Mutating a minibinder against a Myxococcaceae VWFA domain-containing protein

The target was a VWFA domain-containing protein from Myxococcaceae, possibly just one domain of it: MRQDLKRLFTNAGVALACVTGLASGTALAAEEHILILLDRTGSMISTSTGGRSRMEIAKRRIESFVSAVPPPGTTYRYAFWTFAGTSYTPVYDFSDSASPAQIIAAANGVYASGNTPLAGSICSAIDSLLDFMPTDLNLKRLYLVTDGEENTTPSIDQCYGPWSAGTWPNLTAGSWQWKVRNKACTGIANAPGPCEFPPPYPPGLTLIADIDYLFTDNIPLHGEEAPNELFGERSLTAAPAGAAAVAELAFFQGLAQETGGRYQSITQQTPPTQAQPLPGDANLNGCVDVTDRSLVLSKYNQRVPAGDPADFNRNLVIDTGDYQTVLNNYGQGCSNPVPTRQ

The starting minibinder was: MTAIAVAIAPEEDAINVYIYLYYPDGRVEEFSFSLSPSLSLAEAVDKAIDRLAEILEELDDEDVKRRLADPAKATARATPYGKGVLVIIRLR

Computed backbone of the complex, before any changes:
Amino acid sequence: MRQDLKRLFTNAGVALACVTGLASGTALAAEEHILILLDRTGSMISTSTGGRSRMEIAKRRIESFVSAVPPPGTTYRYAFWTFAGTSYTPVYDFSDSASPAQIIAAANGVYASGNTPLAGSICSAIDSLLDFMPTDLNLKRLYLVTDGEENTTPSIDQCYGPWSAGTWPNLTAGSWQWKVRNKACTGIANAPGPCEFPPPYPPGLTLIADIDYLFTDNIPLHGEEAPNELFGERSLTAAPAGAAAVAELAFFQGLAQETGGRYQSITQQTPPTQAQPLPGDANLNGCVDVTDRSLVLSKYNQRVPAGDPADFNRNLVIDTGDYQTVLNNYGQGCSNPVPTRQ
Amino acid sequence: MTAIAVAIAPEEDAINVYIYLYYPDGRVEEFSFSLSPSLSLAEAVDKAIDRLAEILEELDDEDVKRRLADPAKATARATPYGKGVLVIIRLR
Repeated sequence: MRQDLKRLFTNAGVALACVTGLASGTALAAEEHILILLDRTGSMISTSTGGRSRMEIAKRRIESFVSAVPPPGTTYRYAFWTFAGTSYTPVYDFSDSASPAQIIAAANGVYASGNTPLAGSICSAIDSLLDFMPTDLNLKRLYLVTDGEENTTPSIDQCYGPWSAGTWPNLTAGSWQWKVRNKACTGIANAPGPCEFPPPYPPGLTLIADIDYLFTDNIPLHGEEAPNELFGERSLTAAPAGAAAVAELAFFQGLAQETGGRYQSITQQTPPTQAQPLPGDANLNGCVDVTDRSLVLSKYNQRVPAGDPADFNRNLVIDTGDYQTVLNNYGQGCSNPVPTRQ
Repeated sequence: MTAIAVAIAPEEDAINVYIYLYYPDGRVEEFSFSLSPSLSLAEAVDKAIDRLAEILEELDDEDVKRRLADPAKATARATPYGKGVLVIIRLR
């Protein structure tokens, strides 16, 4: 028993990782492990008036995502999974060391069919992220591309549960949404919620969830049509069919924001481009400005959890390098900021 | 049992250690103890491992023991926890 526990603690880097900040020799090069989780369920074949299917939009967004250049001092490592029916399919695991070109080719070969085992697929993806090279210096990122509602996670799954009666942030304990939230923040689906760890300190981030929610522009108003203006241009006439979509949007937006990740609602009007945050975008609004500078300064010389949006140089301390990243990118993205949602 | 959390929290008067056992039905068992604030964090970790081993031996669950011995069935991750460390062991 004791030797097995010592092995587990040593493999997690506890004895070495207890050395803080810049003094750690194990912090030489940060890796970012990115699992791309693509919904390939039957609803993904749906087309908009623009003639692009949700699946085609998803493939283009994945291509844009994997084409991004890593931040200085960071190496990206990808896994690519799809899900439909009752389970997920690991097309590439992290150990495969798949290139961006291999990810793009695999995504282009994906066909949409079947039901939506969303909760189980997310929670298994988080296990893969957290179990692969588990050190506090490796950033763990889930990139979820989905249009759909959970409906077929098997009852044996760790994240199996009913739909929450409450909406974000007041998720019903034991719901699949509550379990997915706890899994994302703690690595434990049945942790005391919401995202609780033992006192005296609140938990740090365990992973970052970036979410592209593919929103149908065919959501009917009184059953037949959807308006062109959604979200920031939100339709006041998307009543009964829109209520479920608004609740699901709030869950995905809340999950991404709580993990420090990016949420985007994708419509046919949304450009099929870049899903990753801009360098220097510390508040994840798509714009590098005085707010980002102020946020970096407010955390200056503080140790932060792995994956903090202001830790651009991945050394677990908000320092001059992070401040310089804001200055070097000042003004980028400010013509078209990503809307903030609750 | 689905997970074990071990929080080692240095504080002004003590190093506090918290151990949590998570079960599939949502039940959580909590154990805690205090260590001399003069211990190094590494010494506190060794004491926490000793105590966790005692707790798990008292439970006498052969499935948990087998899963903890198998690298394919148990993995651990450490994260900062104030001035200390939080270790989460996941059991599959």

Every structure and binding change here came from a prediction, and none was measured in the lab.

We began with A7Y, in the binder's first strand, where the alanine had no consistent contact with the target. Predicted binding was essentially unchanged. The tyrosine found no steady partner either, so its extra bulk probably went unused. The starting design remained the baseline, our best so far.

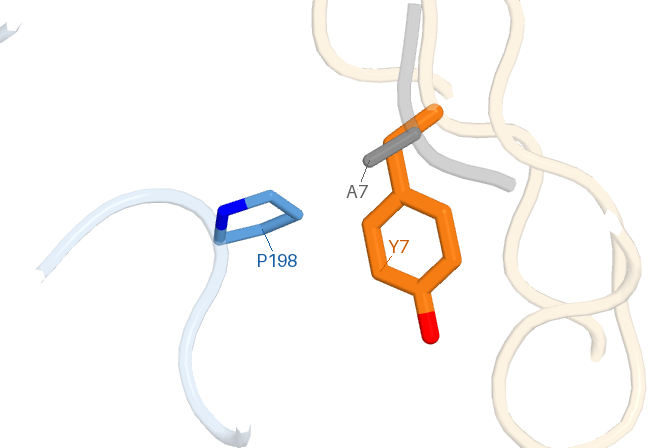
A7Y near target P198, with the old side chain in gray, the new one in orange and target residues in blue. In every panel, a dashed line is a polar contact in that particular model; a bond that most other predictions lack is treated as absent in the text.

The next mutant combined Y22F, L68I and T79S. In the second strand, Y22 lay against target A191 and P192. In the second helix, L68 touched target M1 and L5 and hydrogen-bonded through its backbone to R7. T79, in the fourth strand, had no regular partner. The calculation showed no preference, and the baseline stayed. F22 met target I188, P192 and F197, I68 kept the leucine's contacts, and S79 only grazed target D136.

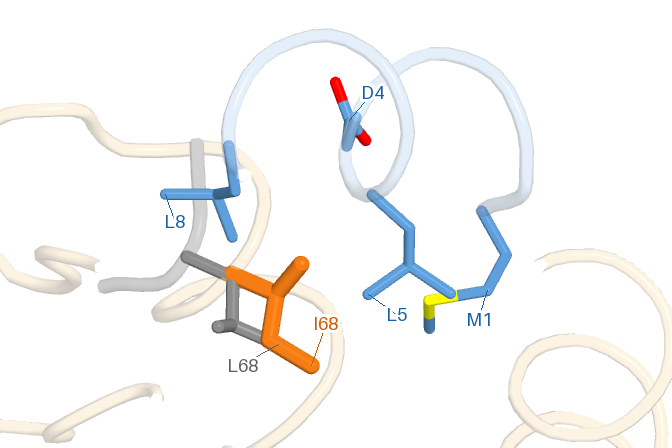
L68I with target M1, D4, L5 and L8.

Then came A3D, V45I and T79S. A3, in the first strand, just brushed target I188; V45, in the first helix, rested on target F9 and V14; and T79 was unengaged. Predicted binding was much stronger, and this became the baseline. D3 settled against I188, I45 extended to target C18, and S79 stayed free. A salt bridge to target D131 also passed from binder R92 to R77. Fuller nonpolar packing may have helped, but no single mutation can take the credit.

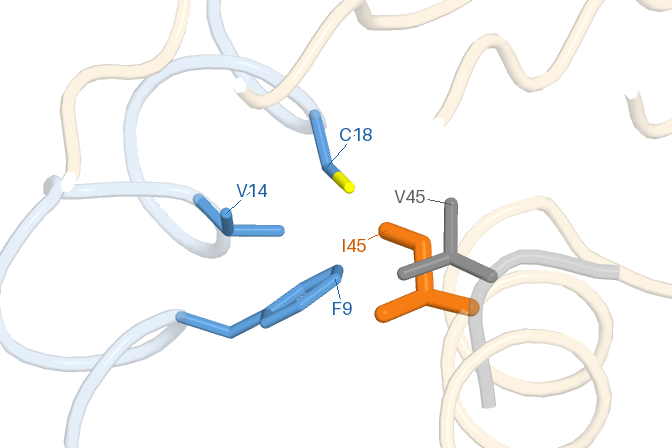
V45I with target F9, V14 and C18.

R77L replaced that fourth-strand arginine, which touched target L130, paired with D131 and hydrogen-bonded to the backbone of G187. The modelled interface deteriorated sharply, so the arginine stayed. Leucine reached L130 and P134 but could make neither polar interaction. The binder shifted, and its first helix lost some packing. R92 regained its bridge to D131, apparently without making up the loss.

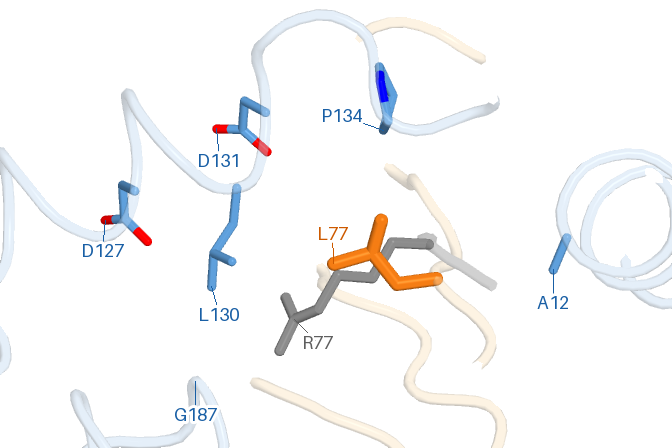
R77L with target residues including L130, D131, P134 and G187.

With R77Y, the same arginine, linked to target L130, D131 and G187, gave way to an aromatic ring. This was a poorer predicted binder and was set aside. Tyrosine touched target L130 and L205, but like leucine it lacked the salt bridge and the bond to G187. Both results suggested that nonpolar contact could not replace arginine's charged, hydrogen-donating tip.

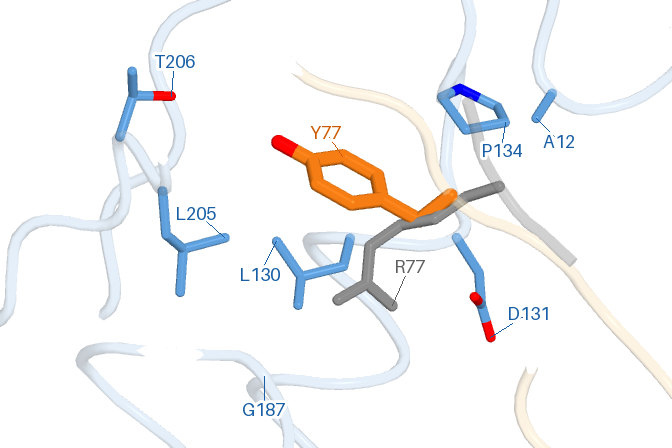
R77Y with target residues including L130, D131, G187 and L205.

We next saw L68I alone, changing the leucine that sat against target M1 and L5 and bonded to R7. The calculation favored it, and it entered the baseline. Isoleucine added target L8, and as the binder repositioned, its A69 took over the backbone bond to R7. The branched side chain may have fitted this nonpolar helix face better, though that benefit had not shown in the earlier combination.

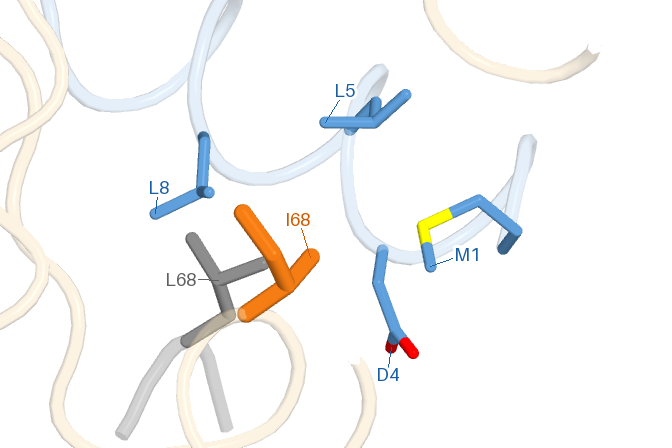
L68I with target M1, D4, L5 and L8.

D3V and R90I came together. D3 lay against target I188, while R90, in the fifth strand, paired with target D127 near the like charge of K183. The pair was computed to be highly unfavorable and was dropped. V3 met target T186 and P194, and I90 met T186 and I188. The binder moved, losing the D127 bridge and the hydrogen bond from its T2 to target N190. Trading charges for nonpolar groups may have drawn it out of place, though either mutation could have been responsible.

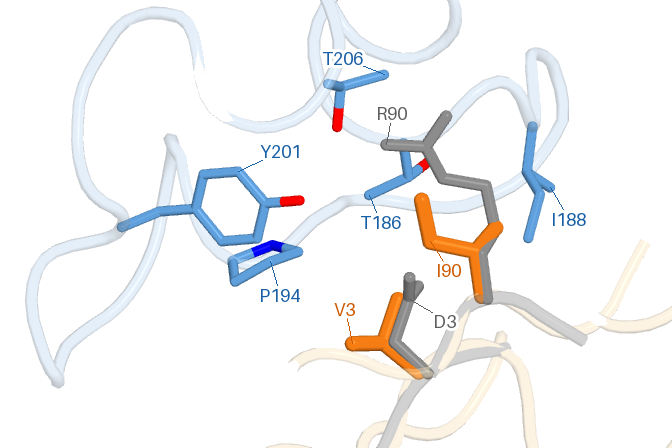
R90I and D3V, with the old binder overlaid on the new pose, near target T186, I188 and P194.

A76W changed a fourth-strand alanine lying against target A12 and V14. Predicted binding became far weaker, and the baseline held. Tryptophan instead met target L8 and N11, and the displaced binder lost the contacts of L41 with target C18 and of I45 with target V14. Most likely the ring was too large for the space.

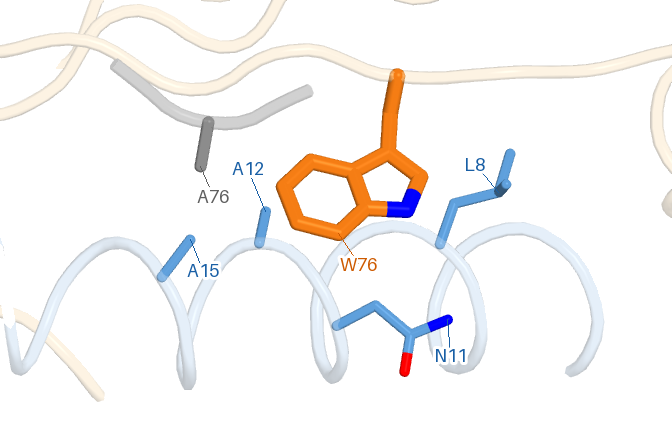
A76W, with the old binder overlaid on the new pose, near target L8, N11, A12 and A15.

Another mutant paired Y22F with D25F. Y22 now touched target I188, N190 and A191, while D25, in the following loop, skimmed target A173. The modelled interface improved, and both mutations were carried forward. With the binder slightly or more broadly reseated, F22 lay among target I188, A191, P192 and F197, and F25 rested on target G174 with a backbone hydrogen bond to N190. Phenylalanines plausibly suited this largely nonpolar surface, but neither was tested alone.

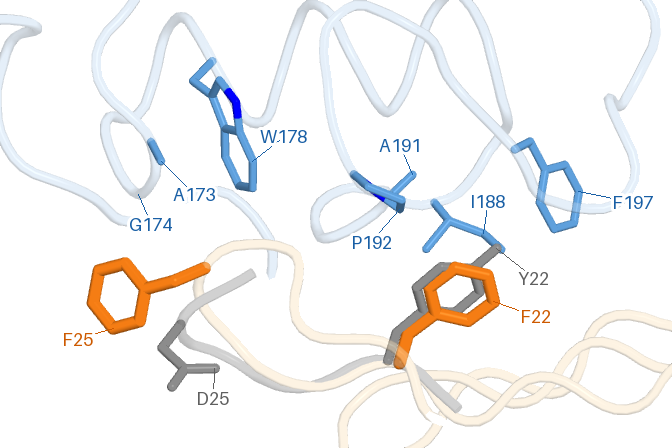
Y22F and D25F with target residues including G174, I188, A191, P192 and F197.

A69R, V85I and I89M followed. A69, in the second helix, lightly touched target D4 and R7. In the fifth strand, V85 grazed target A17, and I89 pressed on target L8. The combination was computed to be neutral and was not kept. R69 met D4 and made a backbone bond to R7, and I85 reached target V14, but M89 only brushed target L5, L8 and F9. Gains and losses may have cancelled.

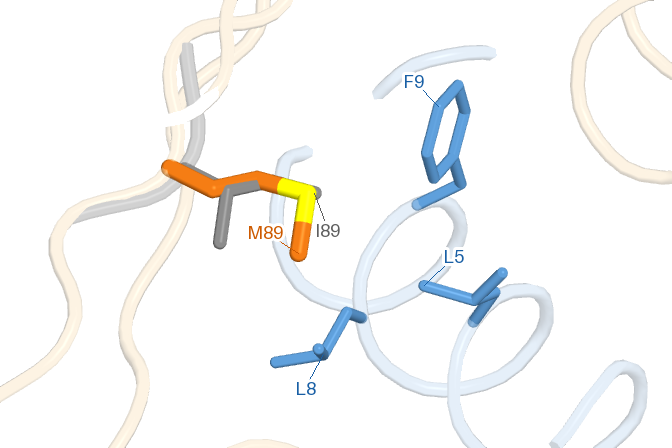
I89M with target L5, L8 and F9.

Next were D46E and K83G. D46, in the first helix, formed a salt bridge with target R2, while K83 sat in a loop without a steady partner. Predicted binding hardly moved, leaving the baseline in place. The longer glutamate bridged to both R2 and target K6, and G83 skimmed target L22. Binder D50 lost its packing against R2, so the added bridge may have been only a trade.

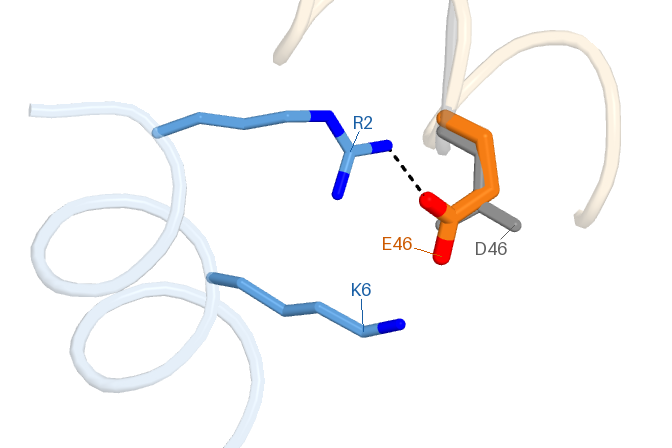
D46E with target R2 and K6.

I68L and R90S restored the leucine beside target M1, L5 and R7 and removed the arginine paired with target D127. The result was about as good a predicted binder as the baseline, which stayed. L68 made the same contacts as isoleucine, whose touch on target L8 had already gone with the previous improvement. S90 had no lasting contact. The D127 bridge therefore seemed dispensable here, perhaps because losing it also relieved repulsion from target K183.

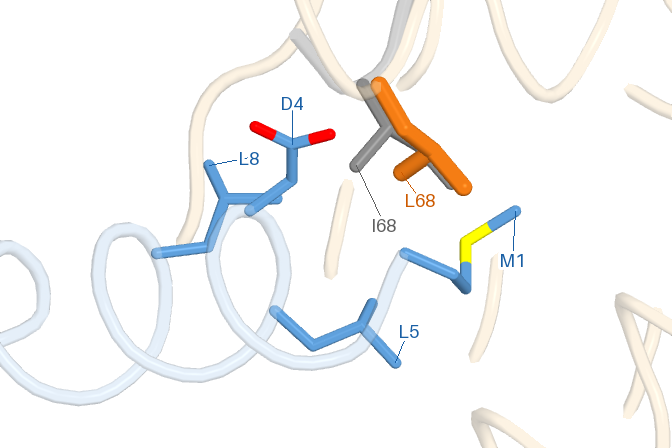
I68L with target M1, D4, L5 and L8.

K83G then appeared by itself, removing the unengaged loop lysine. The calculation was indifferent, and the mutation was not adopted. Glycine again only grazed target L22, suggesting that this position contributed little.

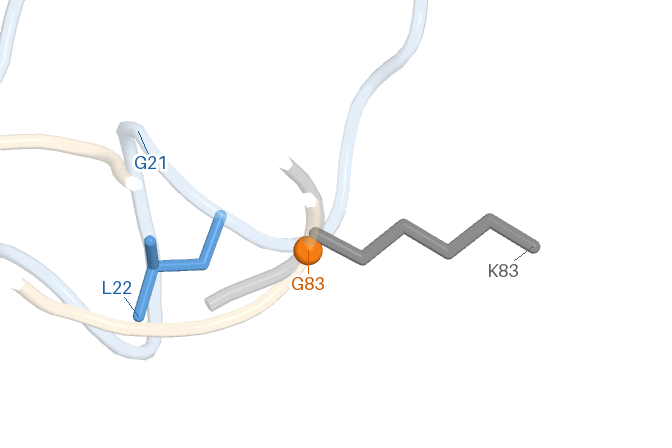
K83G with target G21 and L22.

G26I altered the start of the third strand, where glycine lightly touched target W178, N190, A191 and P192. It was strongly disfavored by the calculation and discarded. Isoleucine pressed against target G174, W178, N190 and P192, while binder F25 lost its contact with G174. It probably crowded its neighbor, or strained a turn that needed glycine's flexibility.

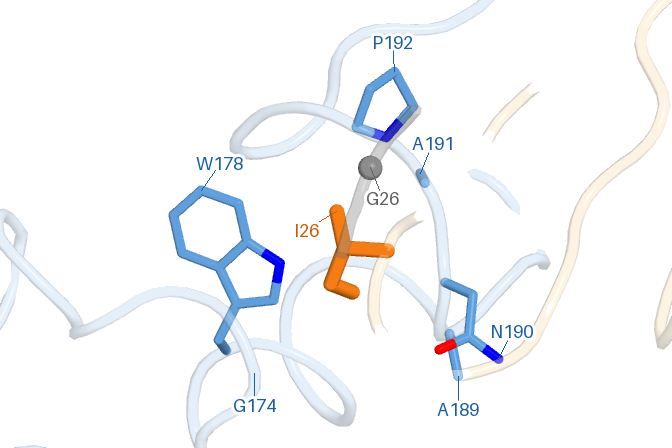
G26I with target residues including G174, W178, N190 and P192.

A5M and I49F enlarged first-strand A5, which grazed target F197, and first-helix I49, which rested on target F9. Predicted binding was much weaker, and the baseline was retained. M5 reached target I188, and F49 touched K6 as well as F9, but binder V6 lost F9 and binder Y20 lost target P198. Overfilling seemed likely, though the two mutations could not be separated.

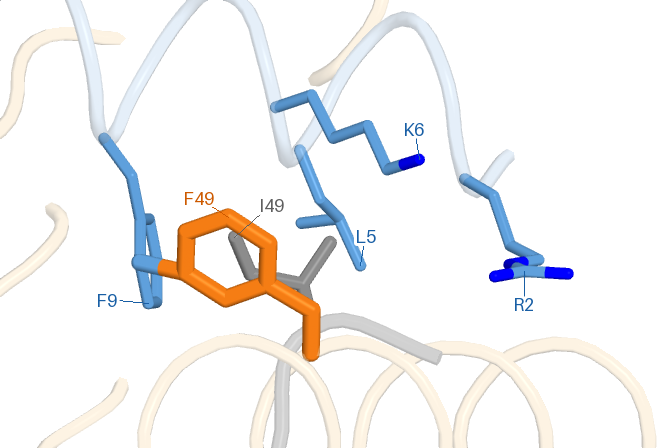
I49F with target R2, L5, K6 and F9.

The best design overall carried A3D, Y22F, D25F, V45I, L68I and T79S. It was a far better predicted binder than the start, with a confidently modelled interface, and its sequence was: MTDIAVAIAPEEDAINVYIYLFYPFGRVEEFSFSLSPSLSLAEAIDKAIDRLAEILEELDDEDVKRRIADPAKATARASPYGKGVLVIIRLR

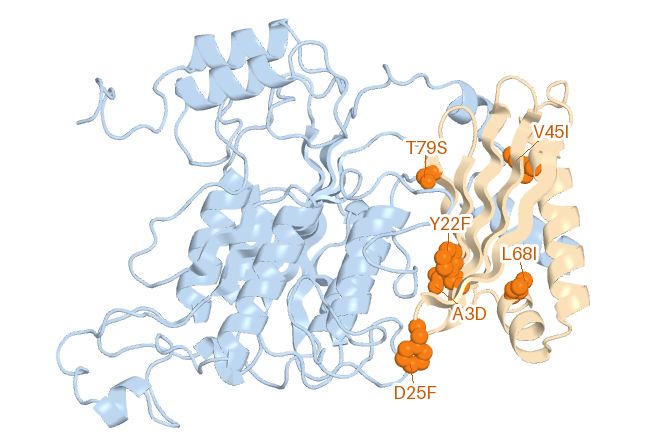
The final complex, with the target in pale blue, the binder in pale orange and the changed side chains as orange spheres.

So what did this target want? The predictions favored nonpolar side chains of moderate size against its N-terminal region: binder V6, I45, I49 and V87 around target F9, and L52, L56, I68 and I89 along target M1, L5 and L8. They favored F22 and F25, as a pair, against the target surface formed by G174, I188, A191, P192 and F197.

Among the charges, the best support was for arginine at binder position 77, facing target D131. The favored design also placed D46 and D50 opposite target R2 and D3 against I188, while the bridge from R90 appeared optional.

The predictions argued against replacing R77 with an uncharged, hydrophobic residue, and against bulk at G26 or A76. Enlarging positions 5 and 49 together, or making 3 and 90 both hydrophobic, was also disfavored. Extra contacts at a mutated site were often not enough, particularly when the surrounding packing was lost.